Nanobody design against Ferrous iron transport protein A

Target sequence: MAPSLNKIPIGQVCRIKEVTASGILRRRLLDLGFVPGGSVFIVRRAPLGDPTAYLVRGALIALREEEAATIDCRVKEEEDAFC

Starting nanobody (both chains are numbered sequentially, without antibody conventions): QVQLQESGGGLVQAGGSLRLSCAASGSTSGILFMGWYRQAPGKEREFVAGIISGARTQYADSVKGRFTISRDNAKNTVYLQMNSLKPEDTAVYYCAVALRIITASGYDPDDWRAYWGQGTQVTVSS

In silico complex, binder last:
Amino acid sequence: MAPSLNKIPIGQVCRIKEVTASGILRRRLLDLGFVPGGSVFIVRRAPLGDPTAYLVRGALIALREEEAATIDCRVKEEEDAFC
Amino acid sequence: QVQLQESGGGLVQAGGSLRLSCAASGSTSGILFMGWYRQAPGKEREFVAGIISGARTQYADSVKGRFTISRDNAKNTVYLQMNSLKPEDTAVYYCAVALRIITASGYDPDDWRAYWGQGTQVTVSS
Repeated sequence: MAPSLNKIPIGQVCRIKEVTASGILRRRLLDLGFVPGGSVFIVRRAPLGDPTAYLVRGALIALREEEAATIDCRVKEEEDAFC
Repeated sequence: QVQLQESGGGLVQAGGSLRLSCAASGSTSGILFMGWYRQAPGKEREFVAGIISGARTQYADSVKGRFTISRDNAKNTVYLQMNSLKPEDTAVYYCAVALRIITASGYDPDDWRAYWGQGTQVTVSS
């Protein structure tokens, strides 16, 4: 089962599998570079645990937990082996 | 492939200073992030400081004003100057880099990897 992006620990890289958001949020996420097949590095969390900063396409993008939860992804090392 | 060499950790009294270094070698073109994380016994790893896209610095709130991150691009080396150290800064400090990968099928700006150092112990006594 692919976890959502909000559950990936800081310092990890994951590959996006699907963006399940709809409407305006979906378009904004895709435009920012959160796309199927793309990689995301989880840089830091705010002290209160939200928002989290992600590195995507060379830009630092902050997402709230509910926004990141609409992005299904897998840690890259485990994904290198699928057929 | 990237190798990371950390140095500069040690034992210091509260209020003291240390300077950590992390040198990246190997296939270092495409580095987009260099930074420091730390992990104290029984705690989760936390972000300390980082440099993004070669110039933009980020700091954890707990270290702002005390720690300074810098990068020597010619040497692919990141430094963490730690001043006014406190016992709660005691941890293993890890260097991390994220860089883009060029595959046999060409350059993919959305494909990258992260690499981590072995860690260097910083102990701050009261």

All structures and binding effects described here are computed predictions, not laboratory measurements.

1. Problem: What do S53D and Y59F in the nanobody's CDR2 do alongside D111E in CDR3? Solution: Predicted binding is essentially unchanged, so the starting design remains the parent sequence. Glu111 keeps the salt bridge to target Lys76, while positions 53 and 59 lose hydrogen bonds to target Gly58 and Arg44. New CDR3 contacts with target Gly37, Gly38 and Arg57 may compensate.

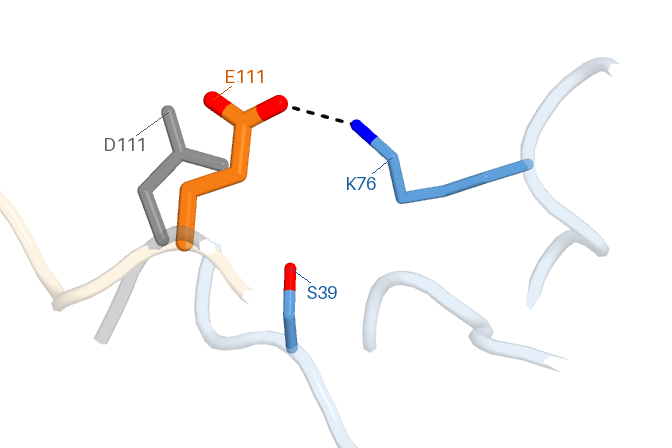
D111E near target Ser39 and Lys76, with the old side chain gray, the new one orange and target residues blue. Each close-up shows one of several predicted models, with close polar atoms joined by dashes; some don't hold up in repeat predictions, and the text doesn't count them.

2. Problem: How does a mutant with F33L in CDR1 and Y59L fare? Solution: The modelled interaction gets weaker, and no reliable pose emerges. In the parent, Phe33 rests against target Phe41 and Val43, which a smaller leucine may cover less well. Tyr59 bonds to target Arg44 through its backbone, so its side chain's role is unclear.

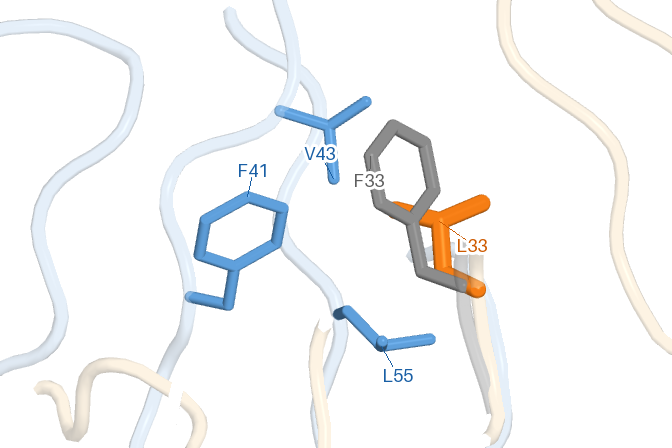
F33L on the parent pose, near target Phe41, Val43 and Leu55.

3. Problem: What if F33L comes with R56H in CDR2 and A114M in CDR3? Solution: This mutant is far less likely to bind, by the model, which cannot place it with confidence. Binder Phe33 and Ala114 both touch target Phe41 in the parent, so changing both may spoil the fit around that ring. Binder Arg56 only grazes target Leu60.

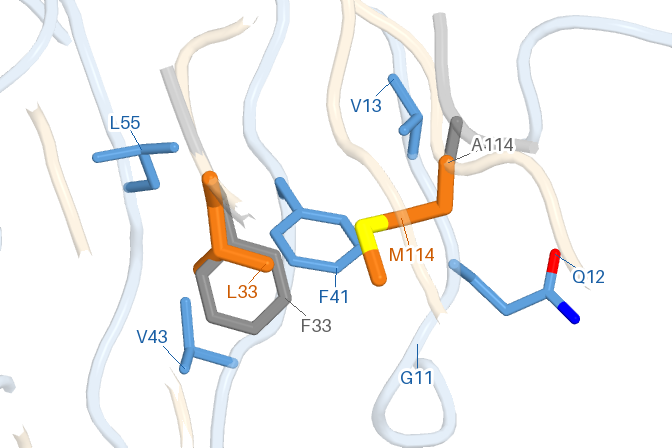
A114M and F33L on the parent pose, near target Val13, Phe41 and Val43.

4. Problem: What follows from altering CDR3's charges with D110G and R113D? Solution: Predicted binding is greatly reduced, with no dependable pose. The parent's Asp110 pairs with target Arg57, and its backbone bonds to target Ser39. Glycine removes the charge and may loosen the loop. Asp113 should relieve repulsion from target Lys76, but any benefit is hidden.

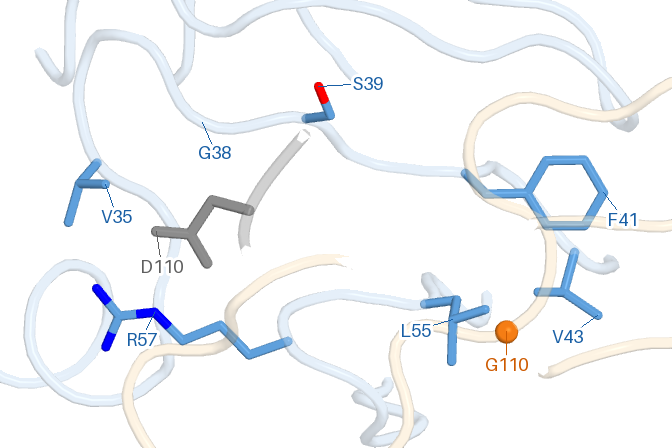
D110G on the parent pose, near target Ser39 and Arg57.

5. Problem: How do F33K and A114P affect the complex? Solution: The modelled interaction gets much weaker, and the placement is uncertain. Both binder positions border target Phe41 in the parent. Lysine would bring a charge to a nonpolar patch and proline would restrict the backbone, so either could be responsible.

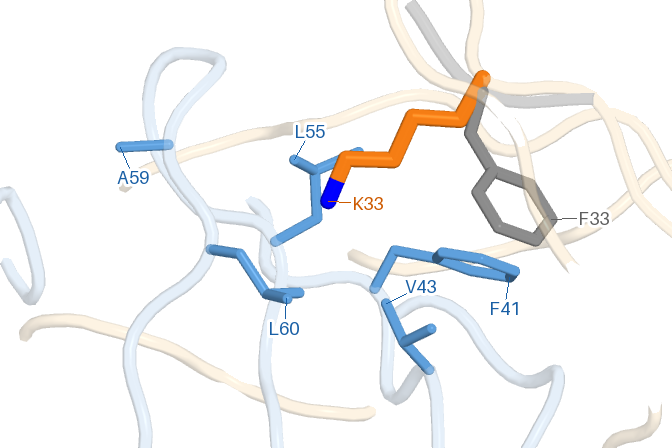
F33K on the parent pose, near target Phe41, Val43 and Leu55.

6. Problem: What happens with M34Y, Q58Y and W112L, one mutation in each CDR? Solution: By the model, binding becomes far less likely, and no convincing pose appears. In the parent, Trp112 spans target Ser39 and Leu55 to Arg57, Gln58 hydrogen-bonds to target Arg44, and Met34 makes no lasting contact. Position 34 usually faces a nanobody's core, where tyrosine might crowd the fold, but no single cause is isolated.

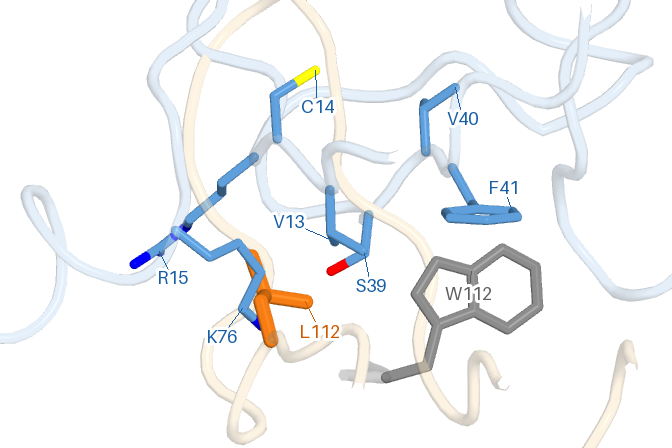
W112L on the parent pose, near target Ser39, Val40 and Phe41.

7. Problem: What is the effect of S53N, D111S and R113I? Solution: Predicted binding is reduced, and the pose is unsettled. Isoleucine removes a positive charge beside target Lys76, but serine gives up Asp111's salt bridge to that lysine, perhaps the greater cost. The bond from binder Ser53 to target Gly58 may also be disturbed.

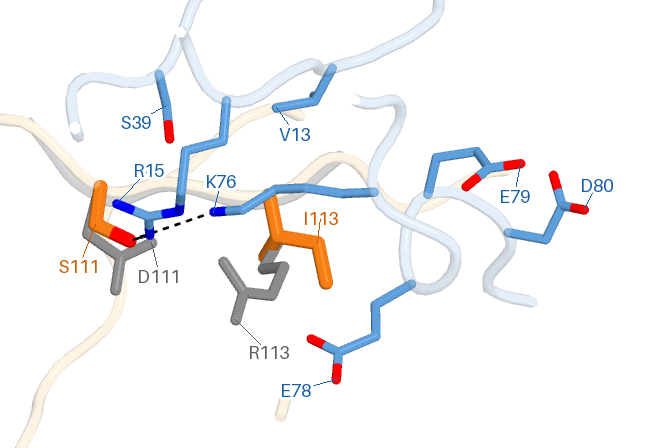
D111S and R113I near target Arg15, Lys76 and Asp80.

8. Problem: How does S29R in CDR1 combine with R113Y and Y115F in CDR3? Solution: The modelled interaction gets stronger, and this mutant becomes the parent sequence. Tyr113 lies against target Lys76 without arginine's repelling charge, reaches Asp80 and Ala81, and hydrogen-bonds to the Asp80 backbone. Phe115 meets target Glu78 and Phe82, where tyrosine had no stable contact. Binder Arg29 makes no lasting contact, and Ser53 loses its bond to target Gly58. Engaging the target's C-terminal helix probably explains the gain, though no mutation is tested alone.

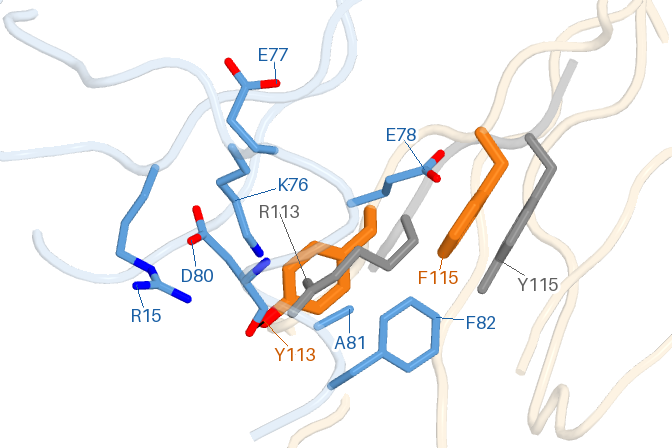
R113Y and Y115F near target Lys76, Glu78, Asp80, Ala81 and Phe82.

9. Problem: What do Y59R and Y113F do to this parent? Solution: Predicted binding drops sharply, leaving no trustworthy pose. Phenylalanine keeps the ring at position 113 but lacks the hydroxyl for hydrogen bonding. Arg59 could put a positive charge near target Arg44. Either might contribute.

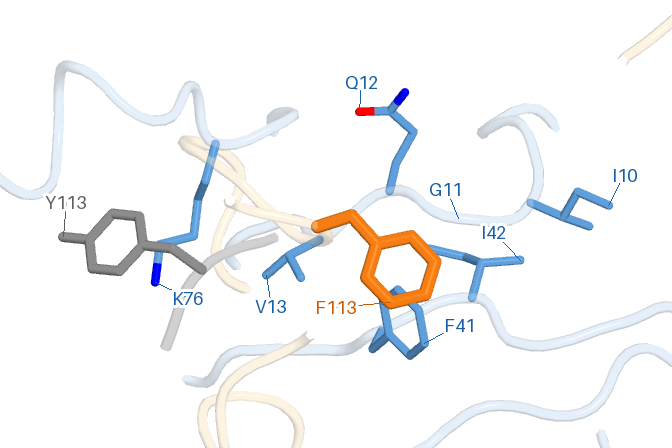
Y113F on the parent pose, with target Val13, Phe41 and Lys76.

10. Problem: What comes of A98V and A104S, both in CDR3? Solution: This mutant is more likely to bind, by the model, and becomes the parent sequence. Val98 keeps alanine's contact with target Phe41 and also reaches Val13, plausibly filling a small nonpolar gap. Ser104 loses alanine's faint contact with target Cys83. The gain comes despite lost hydrogen bonds from binder Tyr59, Trp112 and Tyr113 to target Arg44, Lys76 and Asp80, respectively, so those bonds seem dispensable.

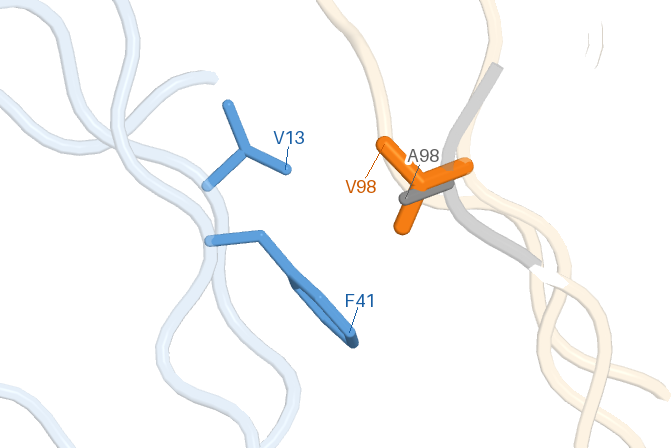
A98V beside target Val13 and Phe41.

11. Problem: How does the parent respond to F33I, D108L and F115W? Solution: The modelled interaction becomes much weaker, with no clear placement. Leucine cannot keep Asp108's salt bridge to target Arg15, and isoleucine removes the ring that meets target Phe41. Tryptophan may also fit poorly against target Glu78 and Phe82.

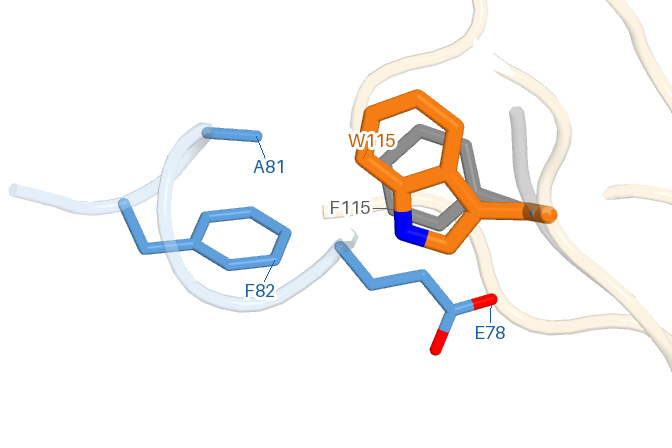
F115W on the parent pose, near target Glu78, Ala81 and Phe82.

12. Problem: What about the CDR1 neighbours L32M and F33V? Solution: Predicted binding is greatly reduced. Val33 still touches target Phe41, and Met32, like leucine, only brushes target Leu55. Binder Asp108 loses its salt bridge to target Arg15, while hydrogen bonds appear elsewhere. Valine's smaller surface may matter, but the contacts do not explain so large a drop.

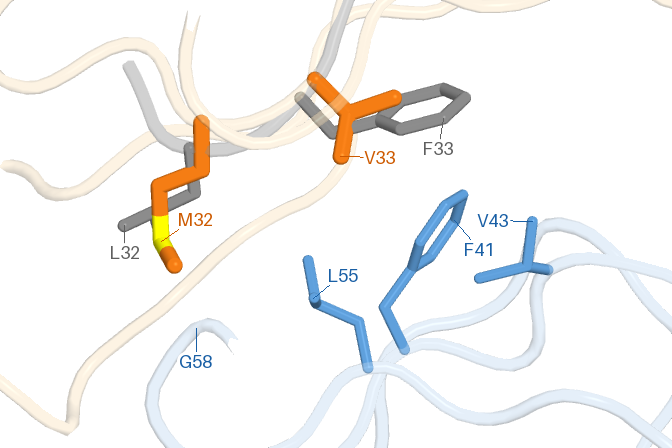
F33V and L32M near target Phe41, Val43, Leu55 and Gly58.

13. Problem: Where do L32F and V98W take the design? Solution: Binding is much less likely, by the model, and the pose is unresolved. The space by target Val13 and Phe41 accepts alanine or valine at binder position 98 but may be too tight for tryptophan. Binder Leu32 has little contact to lose, and phenylalanine's effect there is unknown.

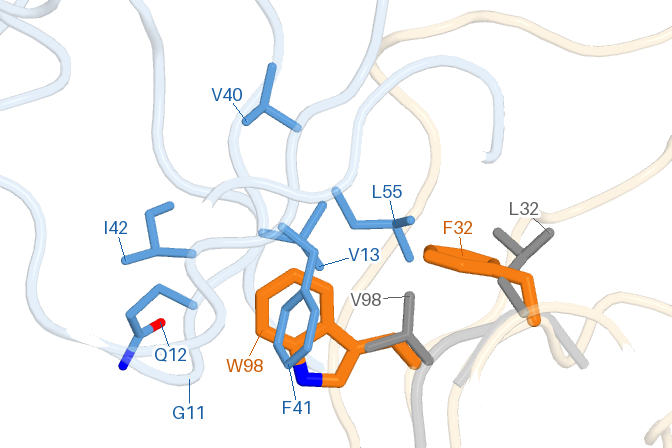
V98W and L32F on the parent pose, near target Val13, Phe41 and Leu55.

14. Problem: What results from F33L, D111W and F115Y together? Solution: The modelled interaction weakens greatly, and no credible pose is found. The parent's Asp111 bridges target Arg15 and Lys76, which uncharged tryptophan cannot do. The mutant also gives up the phenylalanines that meet target Phe41 and Phe82, so the cost may be shared.

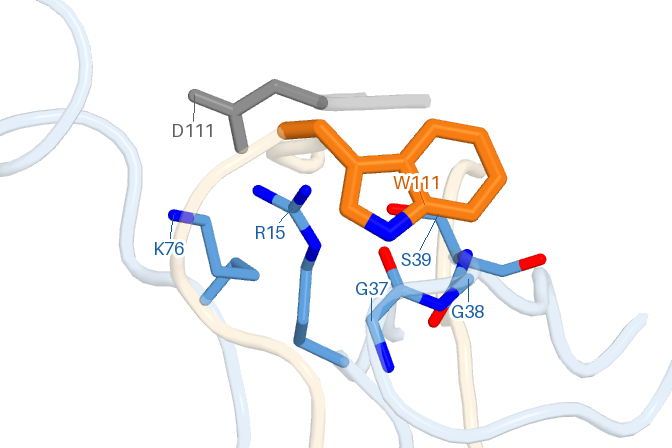
D111W on the parent pose, near target Arg15 and Lys76.

15. Problem: What do I52Y in CDR2 and A114N in CDR3 change? Solution: Predicted binding is reduced. Tyr52 retains isoleucine's contacts with target Leu55 and Leu60. Asn114 bonds to the target Gly11 backbone and presses on Val13, which alanine only skims. However, binder Tyr113 and Phe115 lose their packing against target Lys76 and Glu78, respectively, suggesting that the larger neighbour shifts them.

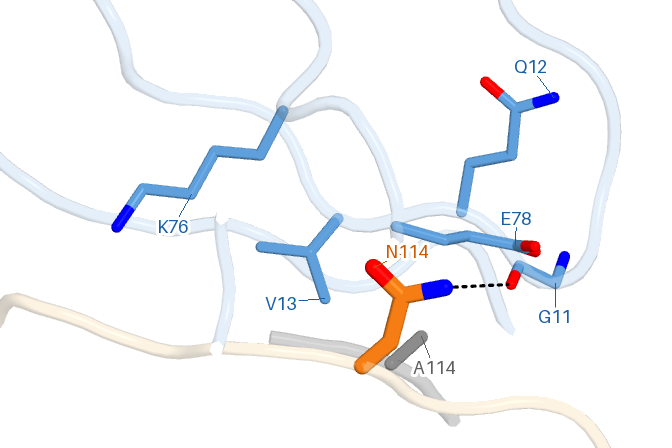
A114N near target Gly11, Val13, Lys76 and Glu78.

16. Problem: How does a mutant carrying F33Y, A114Q and F115L compare? Solution: The modelled interaction is much weaker. Tyr33 touches target Phe41 and Val43, and Gln114 gains hydrogen bonds to target Gln12 and Val13. Yet Leu115 leaves target Glu78 and Phe82 and merely grazes Glu79. The new polar contacts apparently cannot replace that aromatic packing.

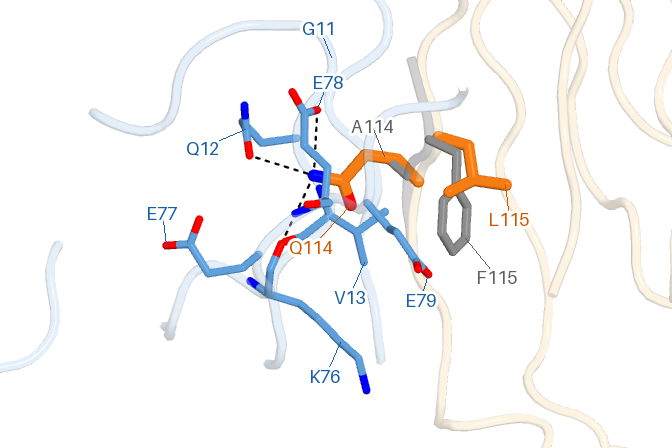
A114Q and F115L near target Gln12, Val13, Glu78 and Glu79.

17. Problem: What is the outcome of L32F, I52L and F115P? Solution: The model finds this mutant far less likely to bind and gives no firm pose. Proline removes the ring that meets target Glu78 and Phe82, and may bend the binder's backbone. The other mutations could disturb the fit around target Leu55 and Leu60.

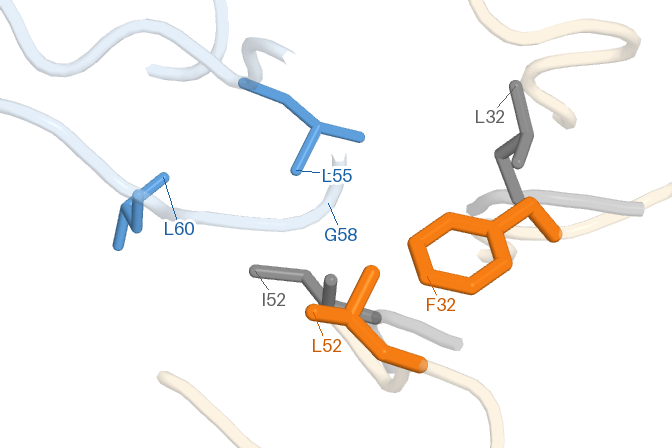
I52L and L32F on the parent pose, near target Leu55, Gly58 and Leu60.

18. Problem: What happens when W112L is paired with L32P? Solution: Predicted binding stays about level, and the parent sequence is kept. Leu112 retains tryptophan's backbone bond to target Ser39 and its contact with Leu55, but loses Val40, Phe41 and Val56. Binder Pro32 now sits against target Leu55 and binder Tyr37 reaches target Phe41, perhaps compensating. Tryptophan is therefore replaceable in this setting, so W112L need not explain mutant 6.

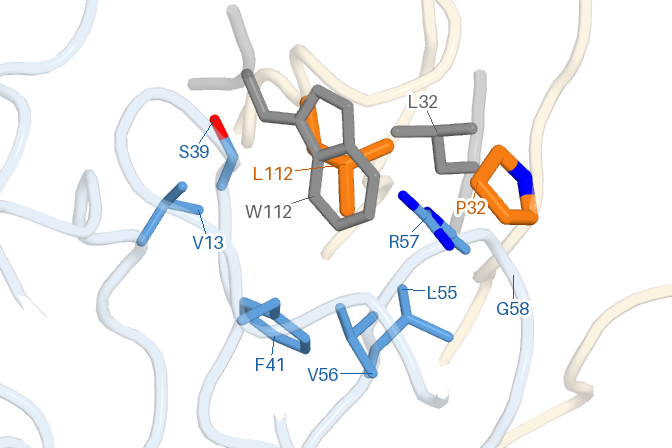
W112L and L32P near target Ser39, Phe41, Leu55 and Val56.

19. Problem: How do V98F, Y113W and A114G play out? Solution: Predicted binding falls steeply, and the placement is unreliable. Phe98 may overfill the space by target Val13 and Phe41. Trp113 may not reproduce tyrosine's hydrogen bond to target Lys76 or its fit against Asp80 and Ala81, while Gly114 could loosen the loop.

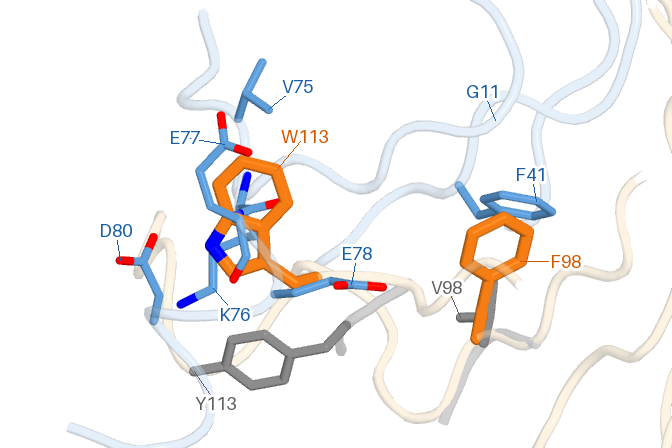
Y113W and V98F on the parent pose, near target Phe41, Lys76 and Asp80.

The best design is mutant 10, carrying S29R, A98V, A104S, R113Y and Y115F. Its predicted binding is far better than the starting nanobody's, with moderate confidence in the interface.

Final sequence: QVQLQESGGGLVQAGGSLRLSCAASGSTRGILFMGWYRQAPGKEREFVAGIISGARTQYADSVKGRFTISRDNAKNTVYLQMNSLKPEDTAVYYCAVVLRIITSSGYDPDDWYAFWGQGTQVTVSS

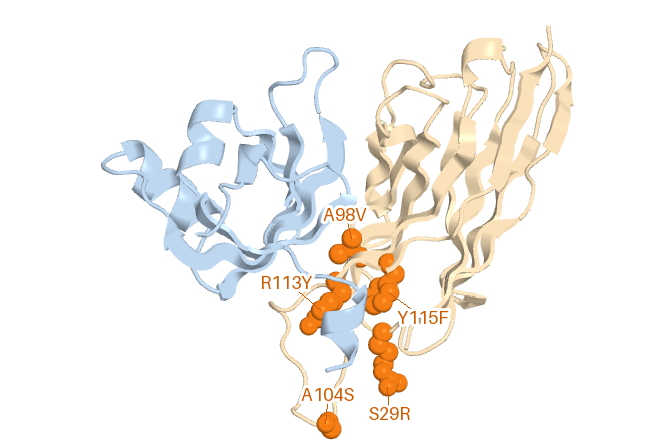
The final complex, with the target pale blue, the binder pale orange and side chains that differ from the start as orange spheres.

The predictions favor nonpolar cover for the target's strands. Binder Phe33 and a compact Val98 meet target Phe41, with valine also reaching Val13, while binder Ile52 covers target Leu55 and Leu60. Trp112 spreads across the same face, although leucine is tolerated there alongside Pro32. Framework Tyr37, Phe47 and Trp116 extend the interface over target Ile10, Gly11, Val43 and Arg44.

They also favor acidic binder residues at 108 and 111 facing target Arg15 and Lys76, and backbone bonds from positions 110 and 112 to target Ser39. Along target Lys76 to Phe82, they prefer binder Tyr113 and Phe115, with a small alanine between them.

The changes to avoid are replacing Phe33 or Phe115, putting a large ring at 98, enlarging Ala114 and removing the acids in CDR3. Every mutant with one of these changes has reduced predicted binding, though each carries other mutations too, so these are patterns rather than isolated effects.